The target is an Alba-like domain-containing protein from Yarrowia, annotated as binding DNA or RNA. The site comprises two helices and the neighbouring strands and loops.

Target sequence: MTDTKQITNNSSIHDTVEQSHKQLLADHQVKLSATGKGCTKIITVVQLVKQLAGNKGDENGKTIFQYNRISSNDSGDKPAPQLDIVLSLAQVAELDTPEWTLQTELPVHPKKTKKSKKA

Starting binder, a 66-residue helical minibinder: MDYRALYALDRALYSILERFKSGEISFEEAKRELREVLNRVKGEMSEEDRENFYDLMLRIMEAMRQ

In silico complex, binder last:
């Protein structure tokens, strides 16, 4: 069972990134959640996790799938946005639904390699 | 790994979101500030990453208005 990491404005970016990266590699998936003002922190954390994974040179970065879900959290006195993010080394069919948005890399479009035709 | 540019990004984004939520800046002002902050990290983040980041931040701010 994979625990969802709760990100607050007070969360340590370094520690959260390190833990999330280790979990991504170990479980091939990591789930993070934030509400309100923590939503900027989670986006930054996720970006760093993706860069760390690509920076190791193990796999190219295009193998990390990011699913985002934005919703409203009513647990406090007034509604606040909630952002849930799942990073995964593979596509997750259960998240292919309207409330989750798959943030994919743009298709790799290598420089036009126009081979000469035999001519 | 040197996270300093992305730590600065985090602090700037928090400030933008906090001021937008409090009404101190408008949605248009927040978008403008967000663009400027992301432009400062173009050496650390690809254009694709910055555009995805921008879009996600806009969706968060839109949710805050609702």
């Amino acid at each position: 069972m994979t625990d969802t990491k709760q990100i607050t404005n007070n969360s340590s970016i370094h520690d959260t990134v390190e833990q999330s990266h280790k979990q991504l590699l170990a479980d091939h998936q990591v789930k993070l959640s934030a509400t309100g003002k923590g939503c900027t922190k989670i986006i930054t954390v996720v970006q760093l996790v993706k860069q760390l994974a690509g920076n190791k040179g193990d796999e190219n970065g295009k193998t990390i799938f990011q699913y985002n879900r934005i919703s409203s959290n009513d647990s406090g006195d007034k509604p606040a946005p909630q952002l849930d993010i799942v990073l995964s080394l593979a596509q997750v069919a259960e998240l292919d639904t309207p409330e989750w948005t798959l943030q994919t890399e743009l298709p790799v479009h290598p420089k036009k390699t126009k081979k000469s035709k035999k001519a | 790994m040197d996270y300093r540019a992305l730590y600065a990004l985090d602090r700037a984004l928090y400030s933008i979101l906090e001021r937008f939520k409090s009404g101190e800046i408008s949605f248009e002002e927040a978008k403008r500030e967000l663009r400027e902050v992301l432009n400062r990290v173009k050496g650390e983040m690809s254009e694709e990453d910055r555009e995805n980041f921008y879009d996600l931040m806009l969706r968060i701010m839109e949710a805050m208005r609702q």

All structures and outcomes here are computed, and none reflects a measured affinity. Substitutions are always in the binder, and each variant is made from and compared with the best design so far.

## Variant 1

The first helix receives lysine in place of Leu6, tryptophan in place of Asp10 and isoleucine in place of Leu13. The leucines pack against target Leu48 and Thr40, respectively, and Asp10 forms a salt bridge with target Lys41.

The model finds this variant far less likely to bind and cannot place it reliably. Adding charge at a hydrophobic contact and removing an ion pair are both plausible causes.

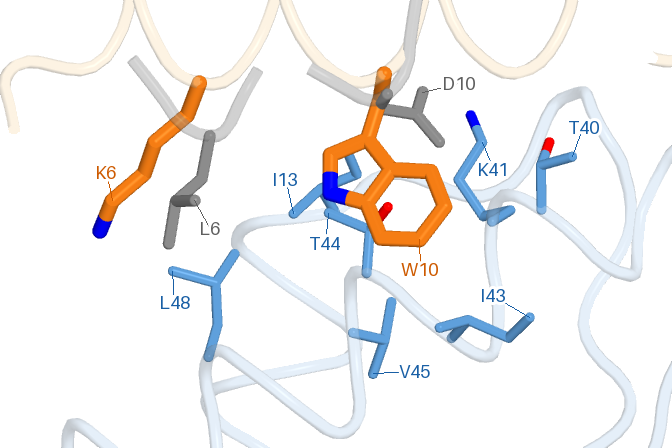
Trp10 and Lys6, laid onto the earlier pose near target Lys41, Thr44 and Leu48, with old side chains gray, new ones orange and target residues blue. The close-ups each come from a single predicted structure, whose polar contacts are dashed; the text goes by what most predictions agree on, which may be fewer bonds.

## Variant 2

This variant has glycine in place of Tyr14, which rests against target Asn9 and Lys37, and tyrosine in place of Phe53, which rests against target Ile43.

The pair is predicted to improve binding and is carried forward. Gly14 only grazes the target, while Tyr53 keeps Ile43 and hydrogen-bonds to target Gln47 and Gln66. Its hydroxyl may suit this polar rim, although neither substitution is tested alone.

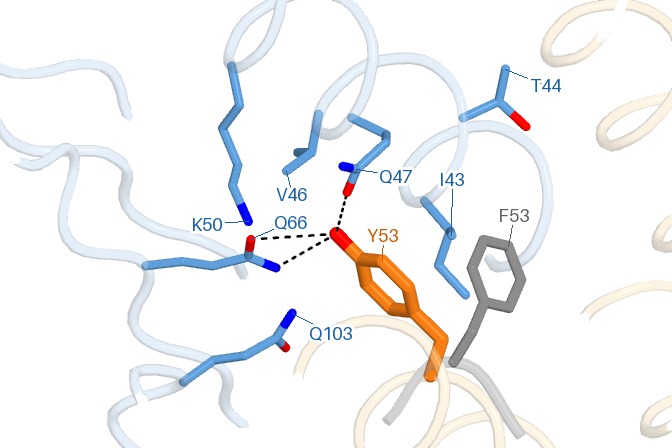
Tyrosine in place of Phe53, near target Ile43, Gln47 and Gln66.

## Variant 3

The substitutions are glutamate in place of Tyr3, leucine in place of Tyr53 and arginine in place of Tyr54. Tyr3 covers target Leu48 and Leu52, Tyr53 joins target Ile43 and nearby glutamines, and Tyr54 has no consistent contact.

The result is far inferior by the score. Glu3 scarcely reaches the target, Leu53 retains only Ile43, and Arg54 finds no steady partner. Lost aromatic packing and hydrogen bonds probably contribute.

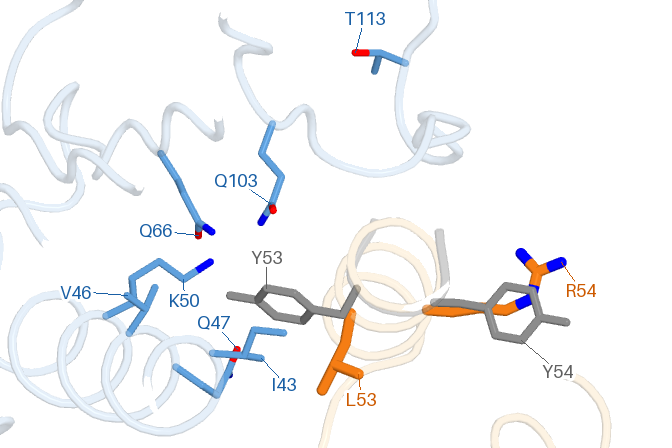
Leucine in place of Tyr53 and arginine in place of Tyr54, with target Ile43, Gln47 and Gln66.

## Variant 4

The third helix takes lysine in place of Tyr53, the partner of target Ile43 and the glutamines, and valine in place of Leu56, which touches target Asn68 and Ile70.

Together they are predicted to be strongly deleterious, and no dependable pose emerges. Lysine may put charge against Ile43, while valine is shorter than leucine and less suited to a helix.

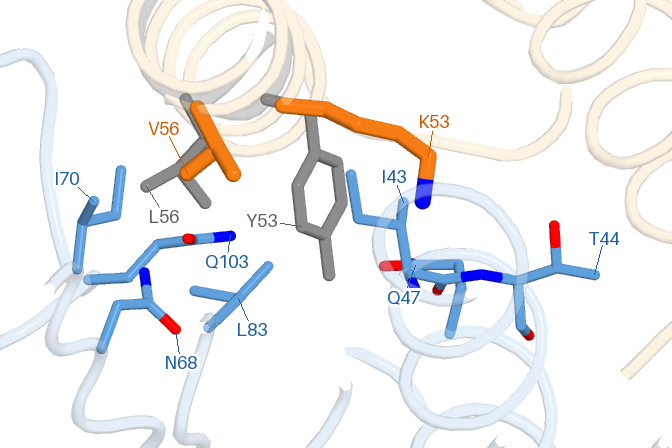
Lys53 and Val56, laid onto the earlier pose beside target Ile43, Asn68 and Ile70.

## Variant 5

The only substitution is glutamate in place of Asp49, which hydrogen-bonds to target Gln47 and Gln103 and pairs with target Lys50.

It is predicted to be harmful. The pose shifts, and Glu49 keeps only the Gln47 bond. Since the charge is unchanged, the extra methylene seems to fit this polar network poorly.

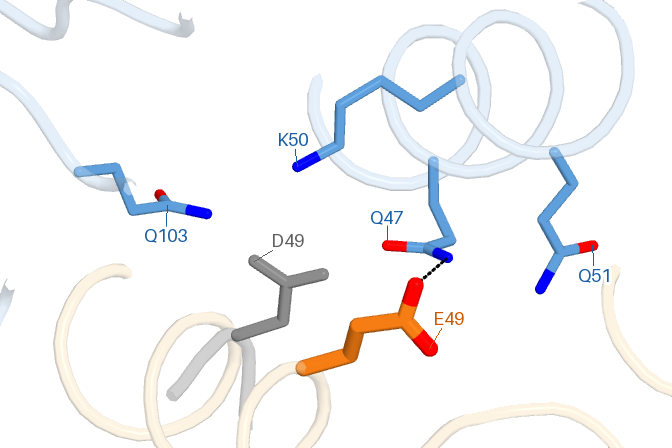
Glutamate in place of Asp49, near target Gln47, Lys50 and Gln103.

## Variant 6

Glutamate in place of Asp49, with the same polar partners, is combined with histidine in place of Asn52, which lies against target Gln103.

Predicted binding is severely impaired. His52 adds contact with target Pro107, but Glu49 hardly meets target Gln47, and binder Tyr53 trades its Gln47 bond for target Thr44. The drop exceeds that for glutamate alone, suggesting that histidine adds a cost in this setting.

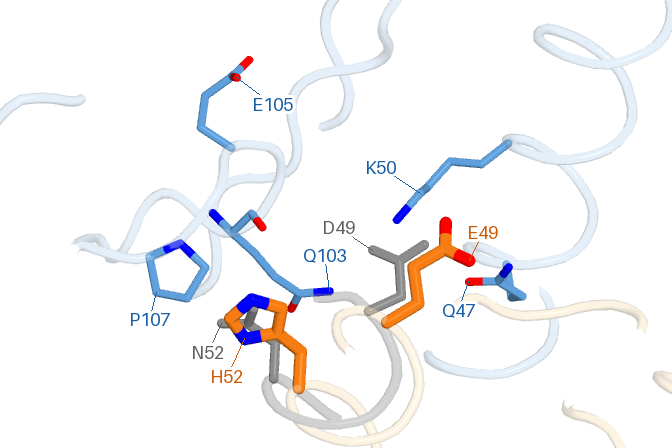
Histidine in place of Asn52 and glutamate in place of Asp49, near target Gln47, Gln103 and Pro107.

## Variant 7

The first helix has phenylalanine in place of Leu6, tyrosine in place of Gly14 and methionine in place of Leu17. Leu6 touches target Gln47 and Leu48, Gly14 grazes target Thr40, and Leu17 packs against it.

This variant is superior by the score and becomes the best design so far. Phe6 covers target Thr44 and Leu48, the restored Tyr14 regains target Asn9 and Lys37, and Met17 keeps Thr40. Fuller packing and the removal of a helix-weakening glycine may both help, but their shares are unknown.

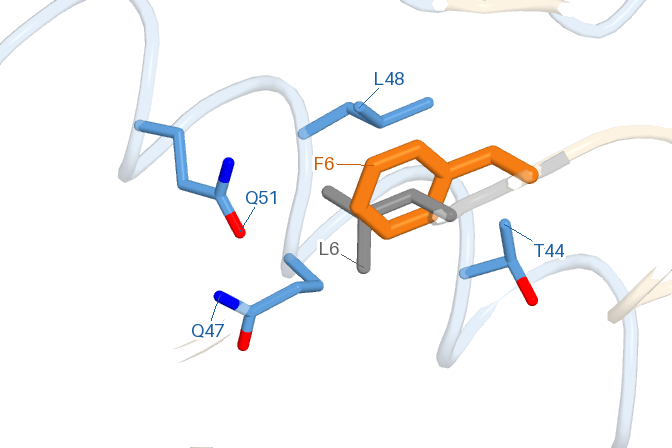
Phenylalanine in place of Leu6, near target Thr44, Gln47 and Leu48.

## Variant 8

Here the binder has leucine in place of Met1, serine in place of Met45 and tryptophan in place of Glu51. Met1 touches target Leu48, Gln51 and Leu52, Met45 touches target Gln47, and Glu51 has no regular partner.

By the model, binding becomes less likely. Leu1 preserves its contacts and Trp51 reaches target Val108, but Ser45 only brushes the surface. Lost packing at position 45 is one possible explanation.

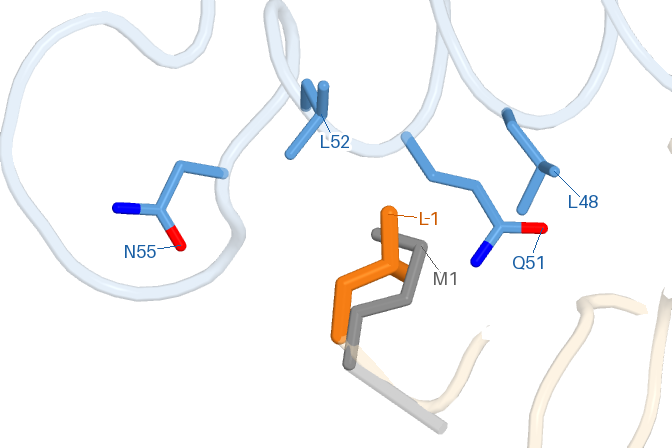
Leucine in place of Met1, near target Leu48, Gln51 and Leu52.

## Variant 9

The substitutions are glutamine in place of Glu48, asparagine in place of Asp49 and valine in place of Ile60. The two acids hydrogen-bond to the target's Leu106 backbone and Gln47, respectively. Ile60 packs among target Cys39, Ile70, Pro81 and Leu83.

The set is predicted to be neutral and is not retained. Both hydrogen bonds disappear, and Val60 keeps only Cys39 and Pro81. The contacts do not explain why this costs so little.

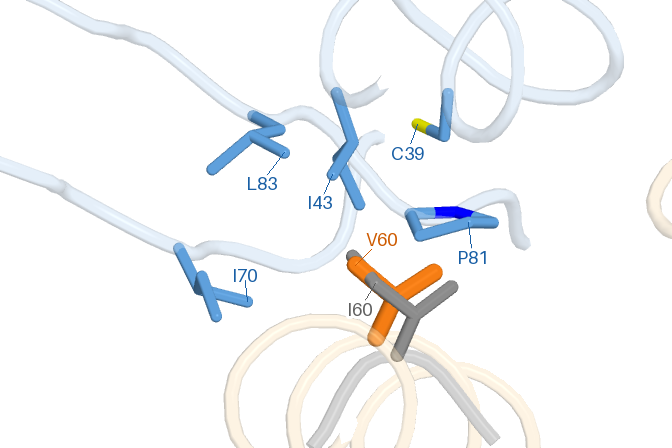
Valine in place of Ile60, among target Cys39, Ile70, Pro81 and Leu83.

## Variant 10

This variant has glutamine in place of Glu44, aspartate in place of Glu48 and glutamate in place of Leu56. Glu44 makes a backbone hydrogen bond to target Gln51, Glu48 bonds to the target's Leu106 backbone, and Leu56 contacts target Ile43, Asn68 and Leu83.

The prediction is strongly deleterious, with the binder's placement left uncertain. Burying a carboxylate at position 56 is a likely cause, though it is not isolated.

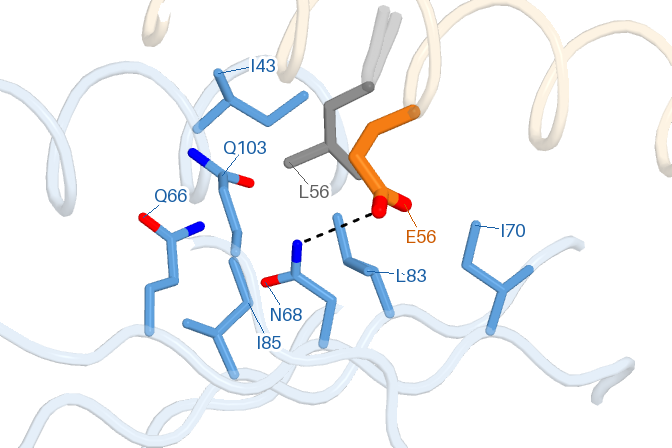
Glutamate in place of Leu56, near target Ile43, Asn68 and Leu83.

## Variant 11

The binder takes phenylalanine in place of Glu18, which lightly touches target Lys37.

The substitution is predicted to be harmless, but brings no gain and is set aside. Phe18 makes no steady contact, consistent with a peripheral position. The salt bridge from binder Asp10 to target Lys41 also disappears without evident cost.

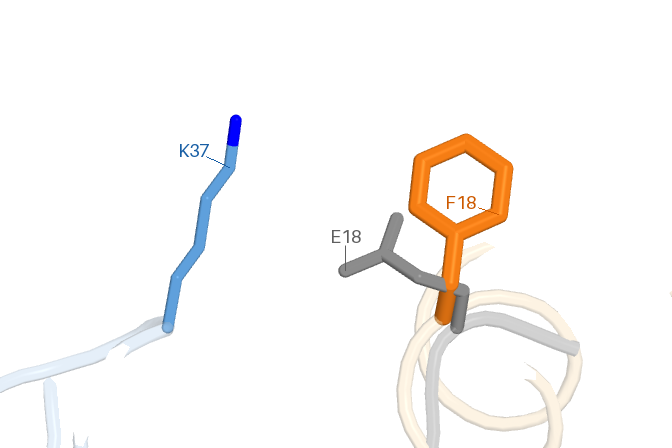
Phenylalanine in place of binder Glu18, with target Lys37.

## Variant 12

The single substitution is methionine in place of Leu13, which packs against target Thr40.

Methionine is predicted to be beneficial and is kept. It contacts the same threonine, while binder Asp10 gains packing against target Lys41 and binder Tyr53 and Ile60 each lose a contact. The flexible, unbranched chain may settle better over Thr40, though the contacts offer no clear explanation.

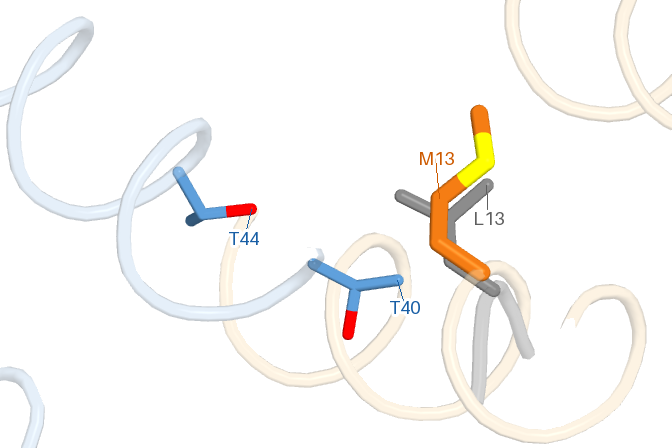
Methionine in place of Leu13, near target Thr40 and Thr44.

## Variant 13

The binder receives tyrosine in place of Met13, tyrosine in place of Asp49 and leucine in place of Met64. The old residues contact target Thr40, Gln47 and Pro81, respectively.

The combination is predicted to impair binding greatly. Tyr13 and Leu64 keep their partners and Tyr49 hydrogen-bonds to target Thr44, but the pose shifts and the salt bridge to target Lys41 is lost. The bulky rings may be displacing the helices.

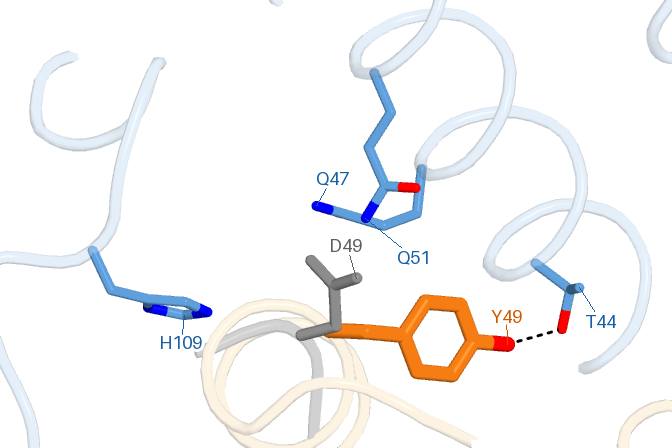
Tyrosine in place of Asp49, with the old binder laid onto the new pose, near target Thr44 and Gln47.

## Variant 14

Leucine in place of Met64, the partner of target Pro81, now appears alone.

The score is essentially level, and methionine stays. Leucine makes the same contact, so either hydrophobic chain seems adequate. This points to one or both tyrosines as the source of the preceding loss.

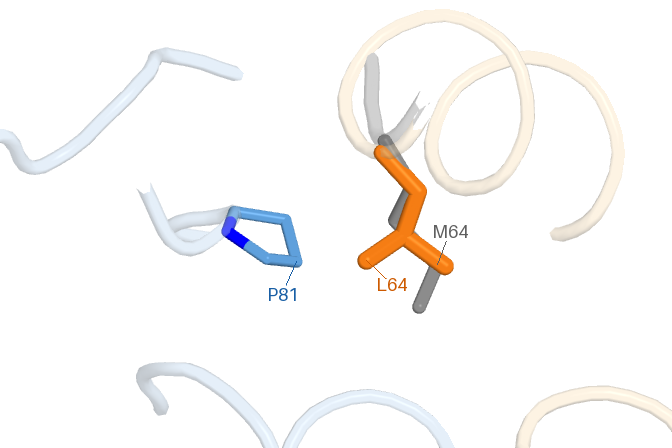
Leucine in place of Met64, beside target Pro81.

## Variant 15

This variant has isoleucine in place of Leu9, which skims target Thr44, and tryptophan in place of Arg59, which lies against target Ile70.

It is much less likely to bind, by the model. Trp59 keeps Ile70 and adds target Thr101, Ile9 has no steady contact, and the salt bridge to target Lys41 is lost. Variant 11 tolerates that loss, so the contacts leave this result largely unexplained.

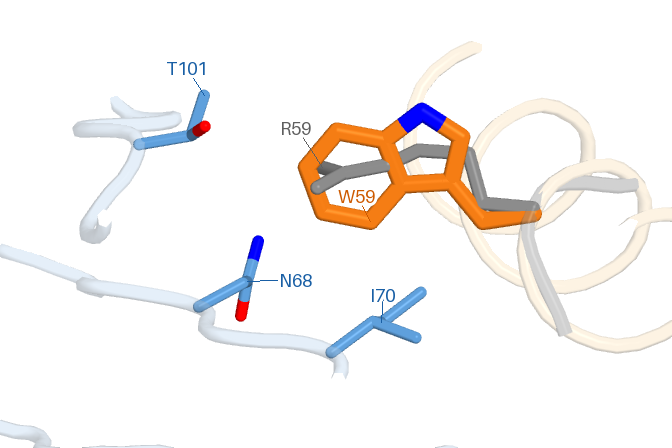
Tryptophan in place of Arg59, near target Ile70 and Thr101.

## Variant 16

The substitutions are leucine in place of Tyr3, histidine in place of Tyr7 and isoleucine in place of Leu56. Tyr3 spans target His14, Val17 and Leu48 and hydrogen-bonds to target Glu18. Tyr7 touches target Ile13, and Leu56 touches target Ile43 and Asn68.

The set is predicted to be very harmful. Leu3 retains only Leu48, His7 keeps Ile13, and Ile56 exchanges Asn68 for target Leu83. Losing the broad reach of Tyr3 may matter, as may the altered shape at position 56.

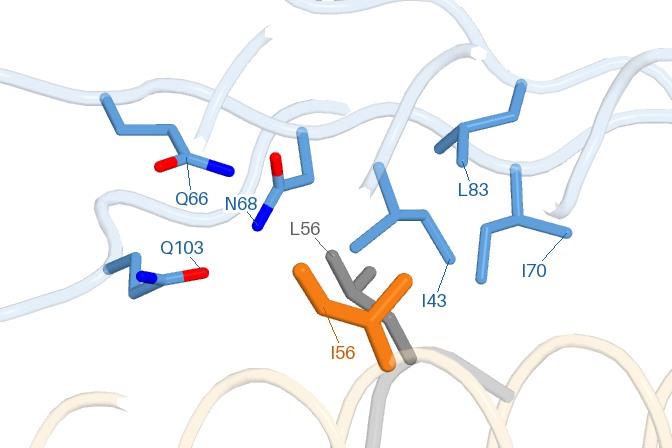
Isoleucine in place of Leu56, near target Ile43, Asn68 and Leu83.

## The resulting interface

The best design overall is variant 12: MDYRAFYALDRAMYSIMERFKSGEISFEEAKRELREVLNRVKGEMSEEDRENYYDLMLRIMEAMRQ

It differs from the start by Phe6, Met13, Met17 and Tyr53. It is far superior by the score, and its interface is modelled with confidence.

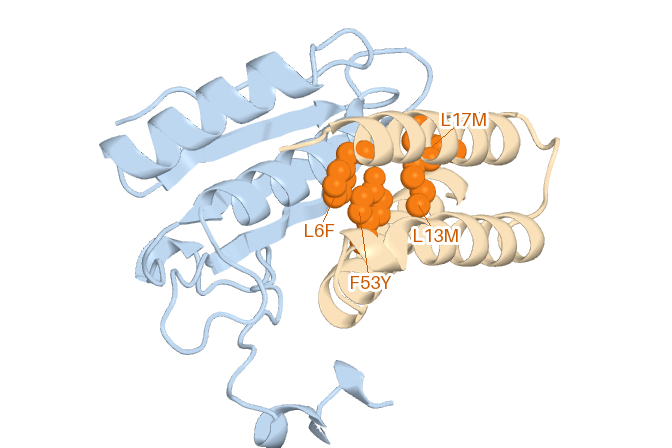
The final complex, with the target pale blue, the binder pale orange and the side chains that differ from the start as orange spheres.

The predictions favor two binder helices lying along the target helix that bears Thr40, Ile43, Thr44, Gln47 and Leu48. On the first, they favor aromatic residues at positions 3, 6, 7 and 14, methionines at 13 and 17 over target Thr40, and Asp10 facing target Lys41. Of these choices, only Met13 is supported by a single substitution.

On the third helix, the predictions favor a short polar residue at 49 beside target Gln47, asparagine at 52, and tyrosine at 53 for both packing and hydrogen bonding. Leu56, Met57, Ile60 and Met64 provide hydrophobic cover from target Ile43 to Pro81. Positions 18 and 64 tolerate the substitutions tried.

The predictions argue against lengthening Asp49. With less certainty, because the substitutions come in groups, they also disfavor charge at positions 6, 53 or 56, replacing Tyr3, Tyr53 or Leu56, and large rings at 10, 13, 49 or 59.